# Side-chain replacements in a minibinder against a phage protein

The target, a phage protein or one domain of it: MINMHVDLNIVDGDFVFNSSLSAGKLSAAKVIGQDVKHRIIESGLLVKLVKQRNVNGIAPVLTDLELEVEQDDRLKPGTILITYNSDKTLSIEAETKQYGIMKWAGA

The starting design, an 80-residue minibinder: NEDELSDEEERILAFLILIVVENGLLDKFSKDEVEWIYSQLEKYKENLKNEDISPEMKKKEEKRIDNAIKIIEKFLKENQ

Computed backbone of the complex, before any changes:
Amino acid sequence: MINMHVDLNIVDGDFVFNSSLSAGKLSAAKVIGQDVKHRIIESGLLVKLVKQRNVNGIAPVLTDLELEVEQDDRLKPGTILITYNSDKTLSIEAETKQYGIMKWAGA
Amino acid sequence: NEDELSDEEERILAFLILIVVENGLLDKFSKDEVEWIYSQLEKYKENLKNEDISPEMKKKEEKRIDNAIKIIEKFLKENQ
């Protein structure tokens, strides 16, 4: 689980993994998390949604985000869970093929 | 019901706006769209005063909104 109190601003919080990783493996796993965040931001999905000036609840937004994240082949398909939290953050969980379950909270 | 955003849908839209502003995406919008975004954040900040949430959560969210507004103001000044 992403450590919410350590990251305080959520988007810049530490990624948490459910297994002990060596420093080299942890560094590689954090790159996956950063790449996932960048994929969401660069997809144009959020810009499109804001330009529409309309949302039909959070669920379609989360589904579209999940589809973007599933394009990363380092993640195990069907394990991606994106949650919209009451504090206006997103949490992303996924099982990596090599590094265990990856979780992070972000906007 | 379908013609107007619910209070929750308005909050989700404000959330999406915060994300695009905070992640440097204002250059993907026209000037008119950025001015609309600005007005939406000002509206959200005013509406937040009446939300039934803790004072600590209000202060945190107001700070986030204020930071986003500063980004918008800088963007508009630089792109006049």
């Amino acid at each position: 689980m992403i450590n919410m109190h350590v990251d305080l601003n959520i988007v810049d919080g530490d990624f948490v993994f459910n297994s002990s990783l060596s420093a080299g493996k942890l560094s590689a796993a954090k790159v996956i998390g950063q790449d996932v965040k960048h994929r969401i931001i660069e997809s144009g999905l959020l810009v499109k949604l804001v330009k529409q000036r309309n949302v039909n609840g959070i669920a379609p937004v989360l589904t579209d985000l999940e589809l973007e994240v599933e394009q990363d082949d380092r993640l195990k398909p069907g394990t991606i869970l994106i949650t919209y939290n009451s504090d206006k953050t997103l949490s992303i969980e996924a099982e990596t093929k090599q590094y265990g379950i990856m979780k992070w909270a972000g906007a | 019901n379908e013609d107007e955003l619910s209070d929750e849908e308005e909050r989700i839209l404000a959330f999406l706006i915060l994300i695009v502003v905070e992640n440097g995406l204002l250059d993907k919008f026209s000037k008119d769209e950025v001015e609309w975004i600005y007005s939406q954040l000002e509206k959200y900040k005013e509406n937040l005063k009446n939300e039934d949430i803790s004072p600590e959560m209000k202060k945190k969210e107001e700070k986030r909104i204020d930071n986003a507004i500063k980004i918008i103001e800088k963007f508009l000044k630089e792109n006049q």

The site combined a largely hydrophobic helical surface (target I41, L46, V47, L49, V50, K51, I58 and V61), a polar loop running from R53 to G57, and a strand region around Y84, K88 and L90. The binder laid its first helix across this site, while the following loop and second helix covered target V47, V50, K51 and R53.

All structures and effects here come from computational prediction, and real binding may differ. Each mutant was compared with the template, the best design up to that point.

## F29→Y

F29→Y was predicted to weaken binding greatly. From the loop after the first helix, binder F29 rested on target V47, V50 and K51. Tyrosine kept those partners, but the binder shifted, and its E33 no longer packed against target K51. The added hydroxyl may have been hard to accommodate against this mostly nonpolar patch.

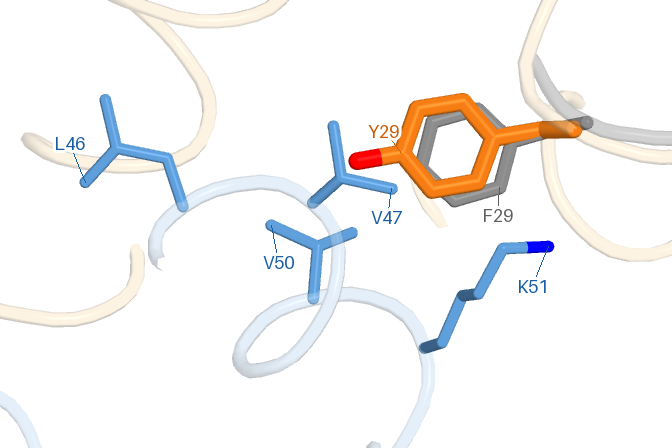
F29→Y beside target L46, V47, V50 and K51, with the old side chain in gray, the new one in orange and target residues in blue. These views use one predicted model apiece and draw its polar contacts as dashes; the description keeps to bonds found in a majority of the models.

## L5→I

Predicted binding was essentially unchanged by L5→I. Leucine, in the binder's N-terminal loop, had touched target N54, whereas isoleucine found no stable partner. That peripheral contact seemed dispensable, although new packing on target K88 and Y84 may have offset its loss.

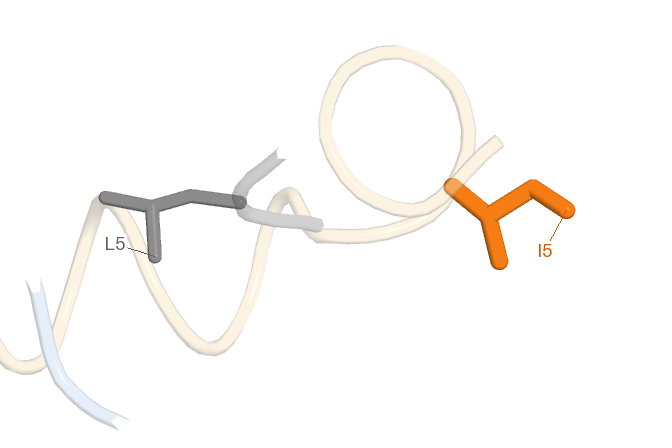
L5→I, with the old binder laid onto the new pose and no target residue near enough to draw.

## F29→M

F29→M made little difference to predicted binding. Methionine retained only target K51, and binder V20 and I37 also lost touch with target V50. An aromatic ring was apparently not essential here: a flexible, nonpolar chain was tolerated where tyrosine had not been.

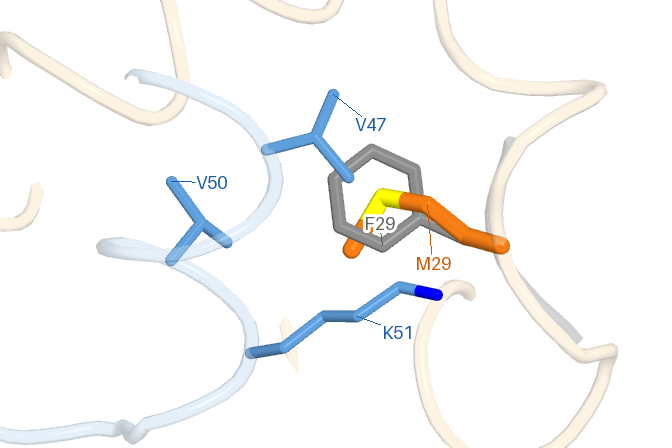
F29→M near target V47, V50 and K51.

## E9→D / V20→I / E33→K

Together, E9→D / V20→I / E33→K were predicted to weaken binding severely. In the template, binder E9 lay against target V55, V20 against L46 and V50, and E33 formed a salt bridge with K51. The mutant could not be placed reliably, so its contacts were unknown. Lysine at 33 would plausibly repel target K51 and R53, but the shorter acid at 9 or the extra bulk at 20 could also have been responsible.

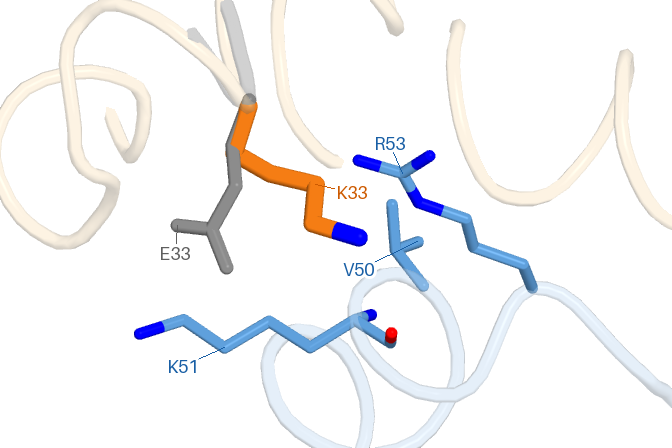
E33→K near target V50, K51 and R53, with the mutant laid onto the template's pose.

## W36→F

With W36→F, predicted binding stayed about level. Both rings, projecting from the binder's second helix, packed against target R53. Aromatic faces pair well with arginine, and the smaller ring appeared sufficient. The starting design remained the template.

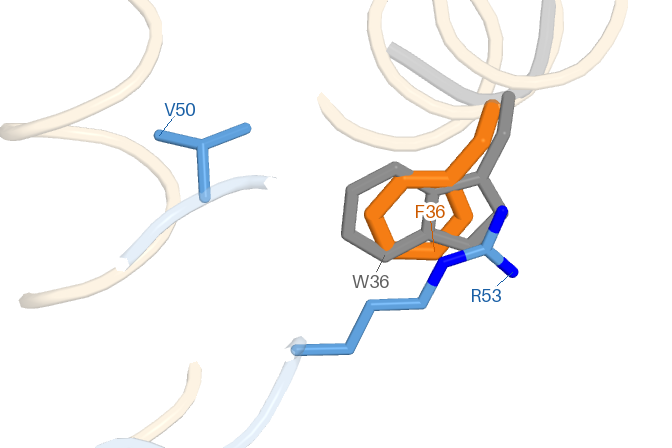
W36→F alongside target V50 and R53.

## I19→L

I19→L was predicted to strengthen binding. Isoleucine in the binder's first helix had only grazed target I41 and L46, while leucine settled against L46. Moving the branch one carbon outward probably improved the fit, and leucine also suits a helix better. This mutant became the template.

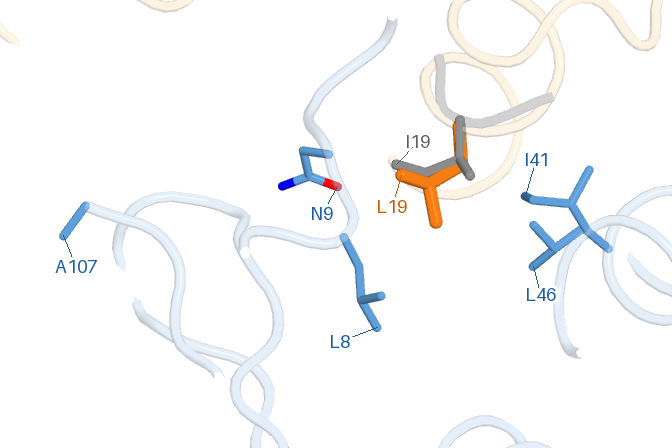
I19→L among target L8, N9, I41, L46 and A107.

## M57→I

M57→I brought a further gain in predicted binding. Methionine in the binder's third helix had no persistent target contact. Isoleucine packed against target D87, though binder F15 lost its contact with K88. The stiffer side chain may have presented a better-defined surface to this loop, but the contacts offered only a partial explanation. The replacement was carried forward.

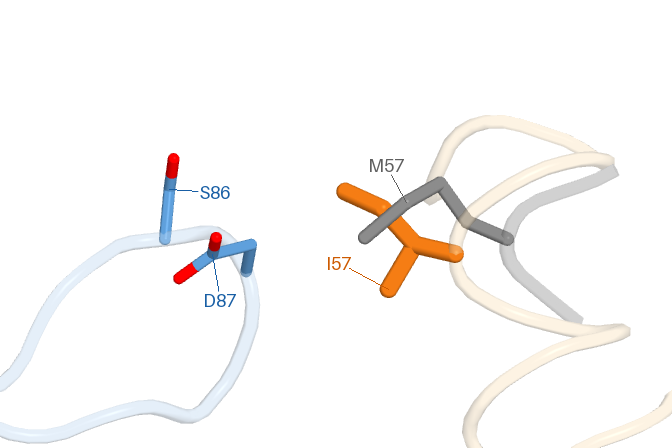
M57→I next to target S86 and D87.

## E9→A / K28→H / E61→M

The combination E9→A / K28→H / E61→M was predicted to weaken binding sharply. The binder's pose moved, and position 9 exchanged target V55 for packing and a backbone hydrogen bond with N54. Histidine at 28 preserved the lysine's contact with target V47 and backbone hydrogen bond to K51. In the third helix, methionine lost the contact that E61 had made with target K88. Removing an acid beside that lysine could have been costly, but the replacements were not tested separately.

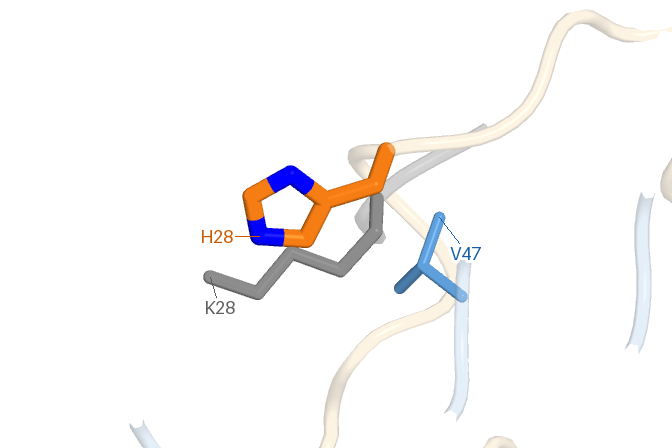
K28→H beside target V47.

## L5→M / R11→S / I12→L

Binding was predicted to strengthen with L5→M / R11→S / I12→L. Binder M5 reached target V55 as well as N54. R11 had held a positive charge close to target K88; serine removed it, hydrogen-bonded to Y84 and K88, and packed on Y84. Position 12 moved from target V55, G57 and I58 to I58, V61 and Y84, a more hydrophobic setting.

Nearby, binder E8 gained target I58 and E9 hydrogen-bonded to the G57 backbone, while L16 lost V61. Relief of repulsion and better packing were both plausible contributors, and no single replacement could take the credit. All three entered the template.

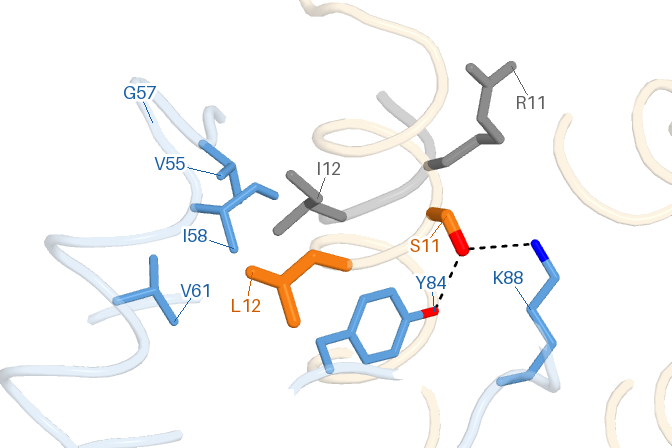
I12→L and R11→S with target V55, G57, I58, V61, Y84 and K88.

## L12→P

L12→P caused a large drop in predicted binding. Proline touched target G57 and I58 but gave up V61 and Y84, and binder M5 and E8 lost their target contacts. Besides having little reach, proline lacks a backbone NH, so it probably distorted the first helix.

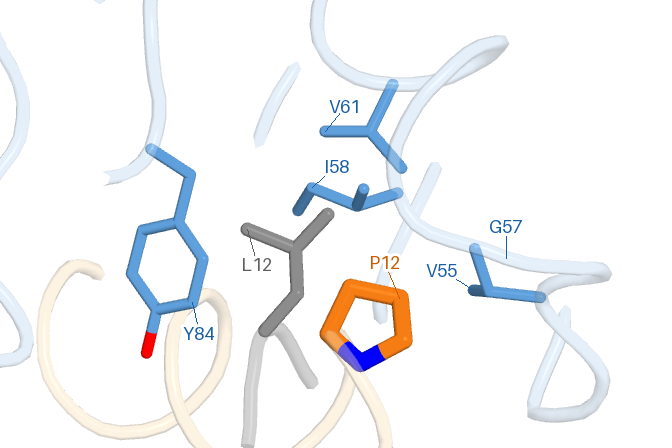
L12→P amid target V55, G57, I58, V61 and Y84.

## N23→W

N23→W was predicted to weaken binding. At the end of the binder's first helix, asparagine had rested on target I41. Tryptophan spread over target K37, I40, I41 and L46, but binder L25 lost I41. The indole may have crowded out existing packing, so touching more of the target brought no advantage.

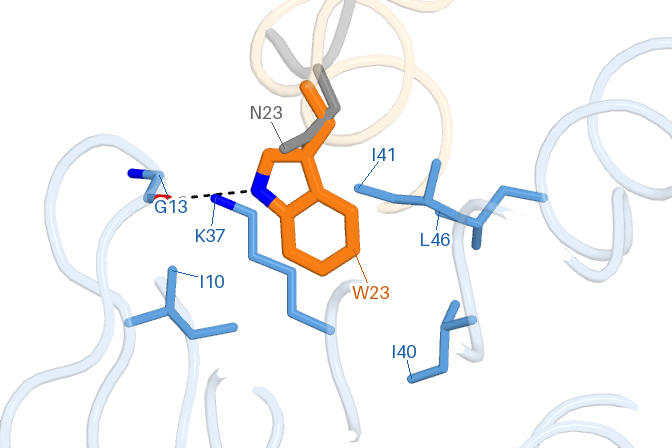
N23→W surrounded by target I10, G13, K37, I40, I41 and L46.

## E33→D

E33→D left predicted binding much as it was. The shorter acid in the binder's second helix gave up packing and a salt bridge with target K51 and paired with R53 instead. Either basic neighbor seemed an adequate partner for a negative charge here.

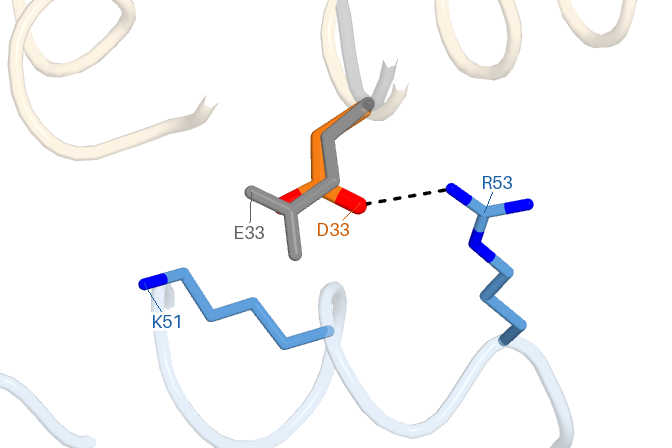
E33→D near target K51 and R53.

## S11→E

No appreciable change in binding was predicted for S11→E. Glutamate still packed on and hydrogen-bonded to target Y84, though serine's backbone hydrogen bond was gone, and it formed a salt bridge with K88. Neutral and acidic side chains thus served about equally, perhaps because both avoided putting a positive charge beside that lysine.

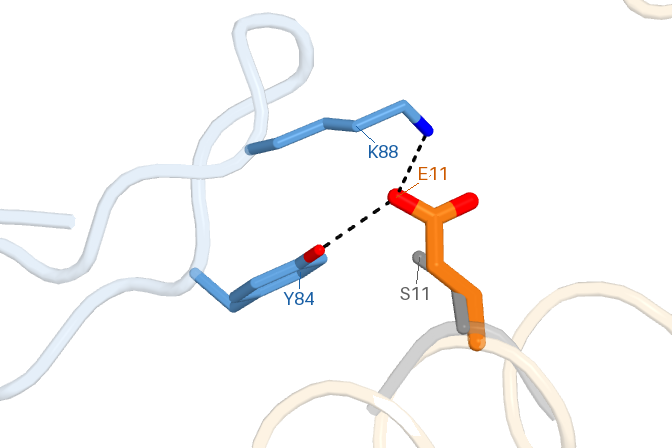
S11→E facing target Y84 and K88.

## L12→V

Predicted binding weakened with L12→V. Valine lost target V61 and Y84 and fell back on V55, G57 and I58, the partners of the original isoleucine. Binder E9 also lost its hydrogen bond to the target G57 backbone. A short, β-branched side chain apparently could not span the patch as leucine did.

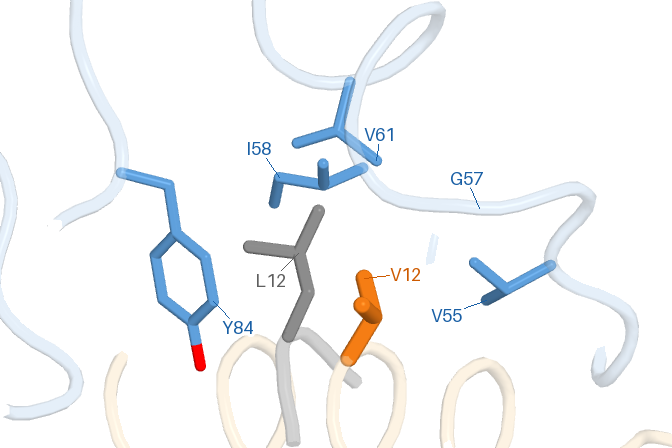
L12→V with target V55, G57, I58, V61 and Y84.

## E9→L

E9→L was also predicted to weaken binding. Leucine kept the glutamate's packing on target G57 and I58 but lost V55 and could not hydrogen-bond to the G57 backbone. Binder M5 came away from target N54 and V55 too. Glutamate probably helped anchor the start of the helix to this loop, consistent with the earlier combinations containing aspartate or alanine here, though neither isolated the position.

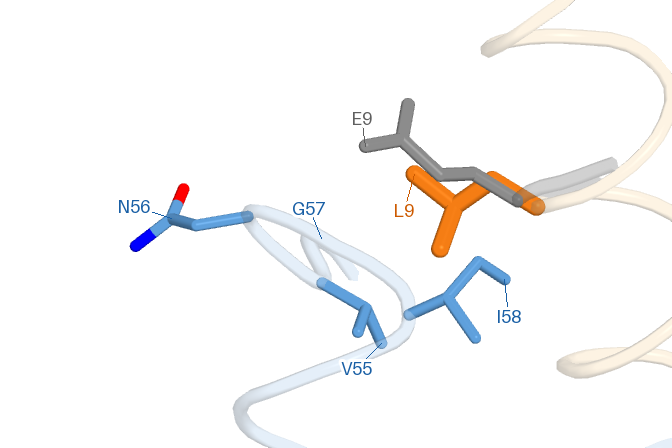
E9→L along target V55, N56, G57 and I58.

## F15→Y

F15→Y was roughly neutral for predicted binding. From the binder's first helix, tyrosine kept the phenylalanine's contacts with target Y84, K88 and L90, but lost A107. Unlike position 29, this site seemed to have room for a hydroxyl. The template was retained.

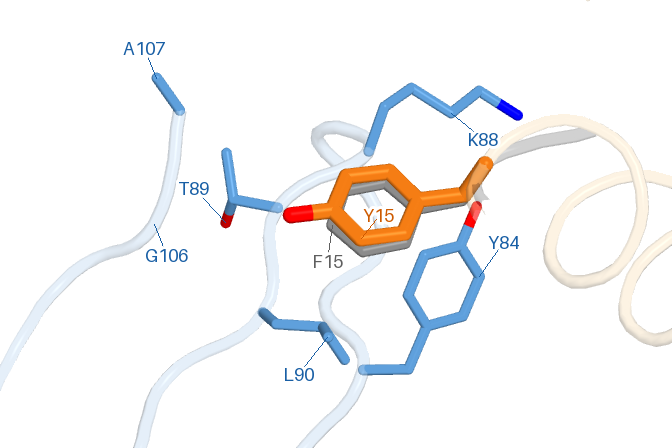
F15→Y among target Y84, K88, T89, L90, G106 and A107.

## The final design

The best design carried L5→M / R11→S / I12→L / I19→L / M57→I. Its interface was modelled with confidence, and it was predicted to bind far more strongly than the starting design.

Final sequence: NEDEMSDEEESLLAFLILLVVENGLLDKFSKDEVEWIYSQLEKYKENLKNEDISPEIKKKEEKRIDNAIKIIEKFLKENQ

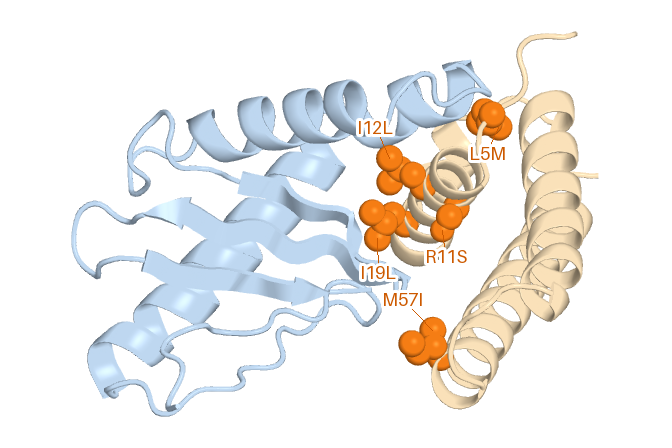
The final complex, with the target in pale blue, the binder in pale orange and side chains that differ from the start as orange spheres.

## What the predictions favored

The predictions favored a hydrophobic first helix, with binder L12 spanning target I58, V61 and Y84, an aromatic at 15 over Y84 and L90, and L19 against L46. Binder L16, I17, V20 and L25 completed that surface, although none was varied alone. Phenylalanine or methionine suited position 29, either tryptophan or phenylalanine at 36 covered target R53, and isoleucine was preferred at 57 beside target D87.

Around this core, they favored glutamate at binder position 9 for the target G57 backbone, serine or glutamate at 11 beside target Y84 and K88, and an acid at 33 near target K51 and R53. They disfavored proline or valine at 12, leucine at 9, tryptophan at 23 and tyrosine at 29. Positive charge at 11 or 33 also looked best avoided, though that inference rested on combined replacements.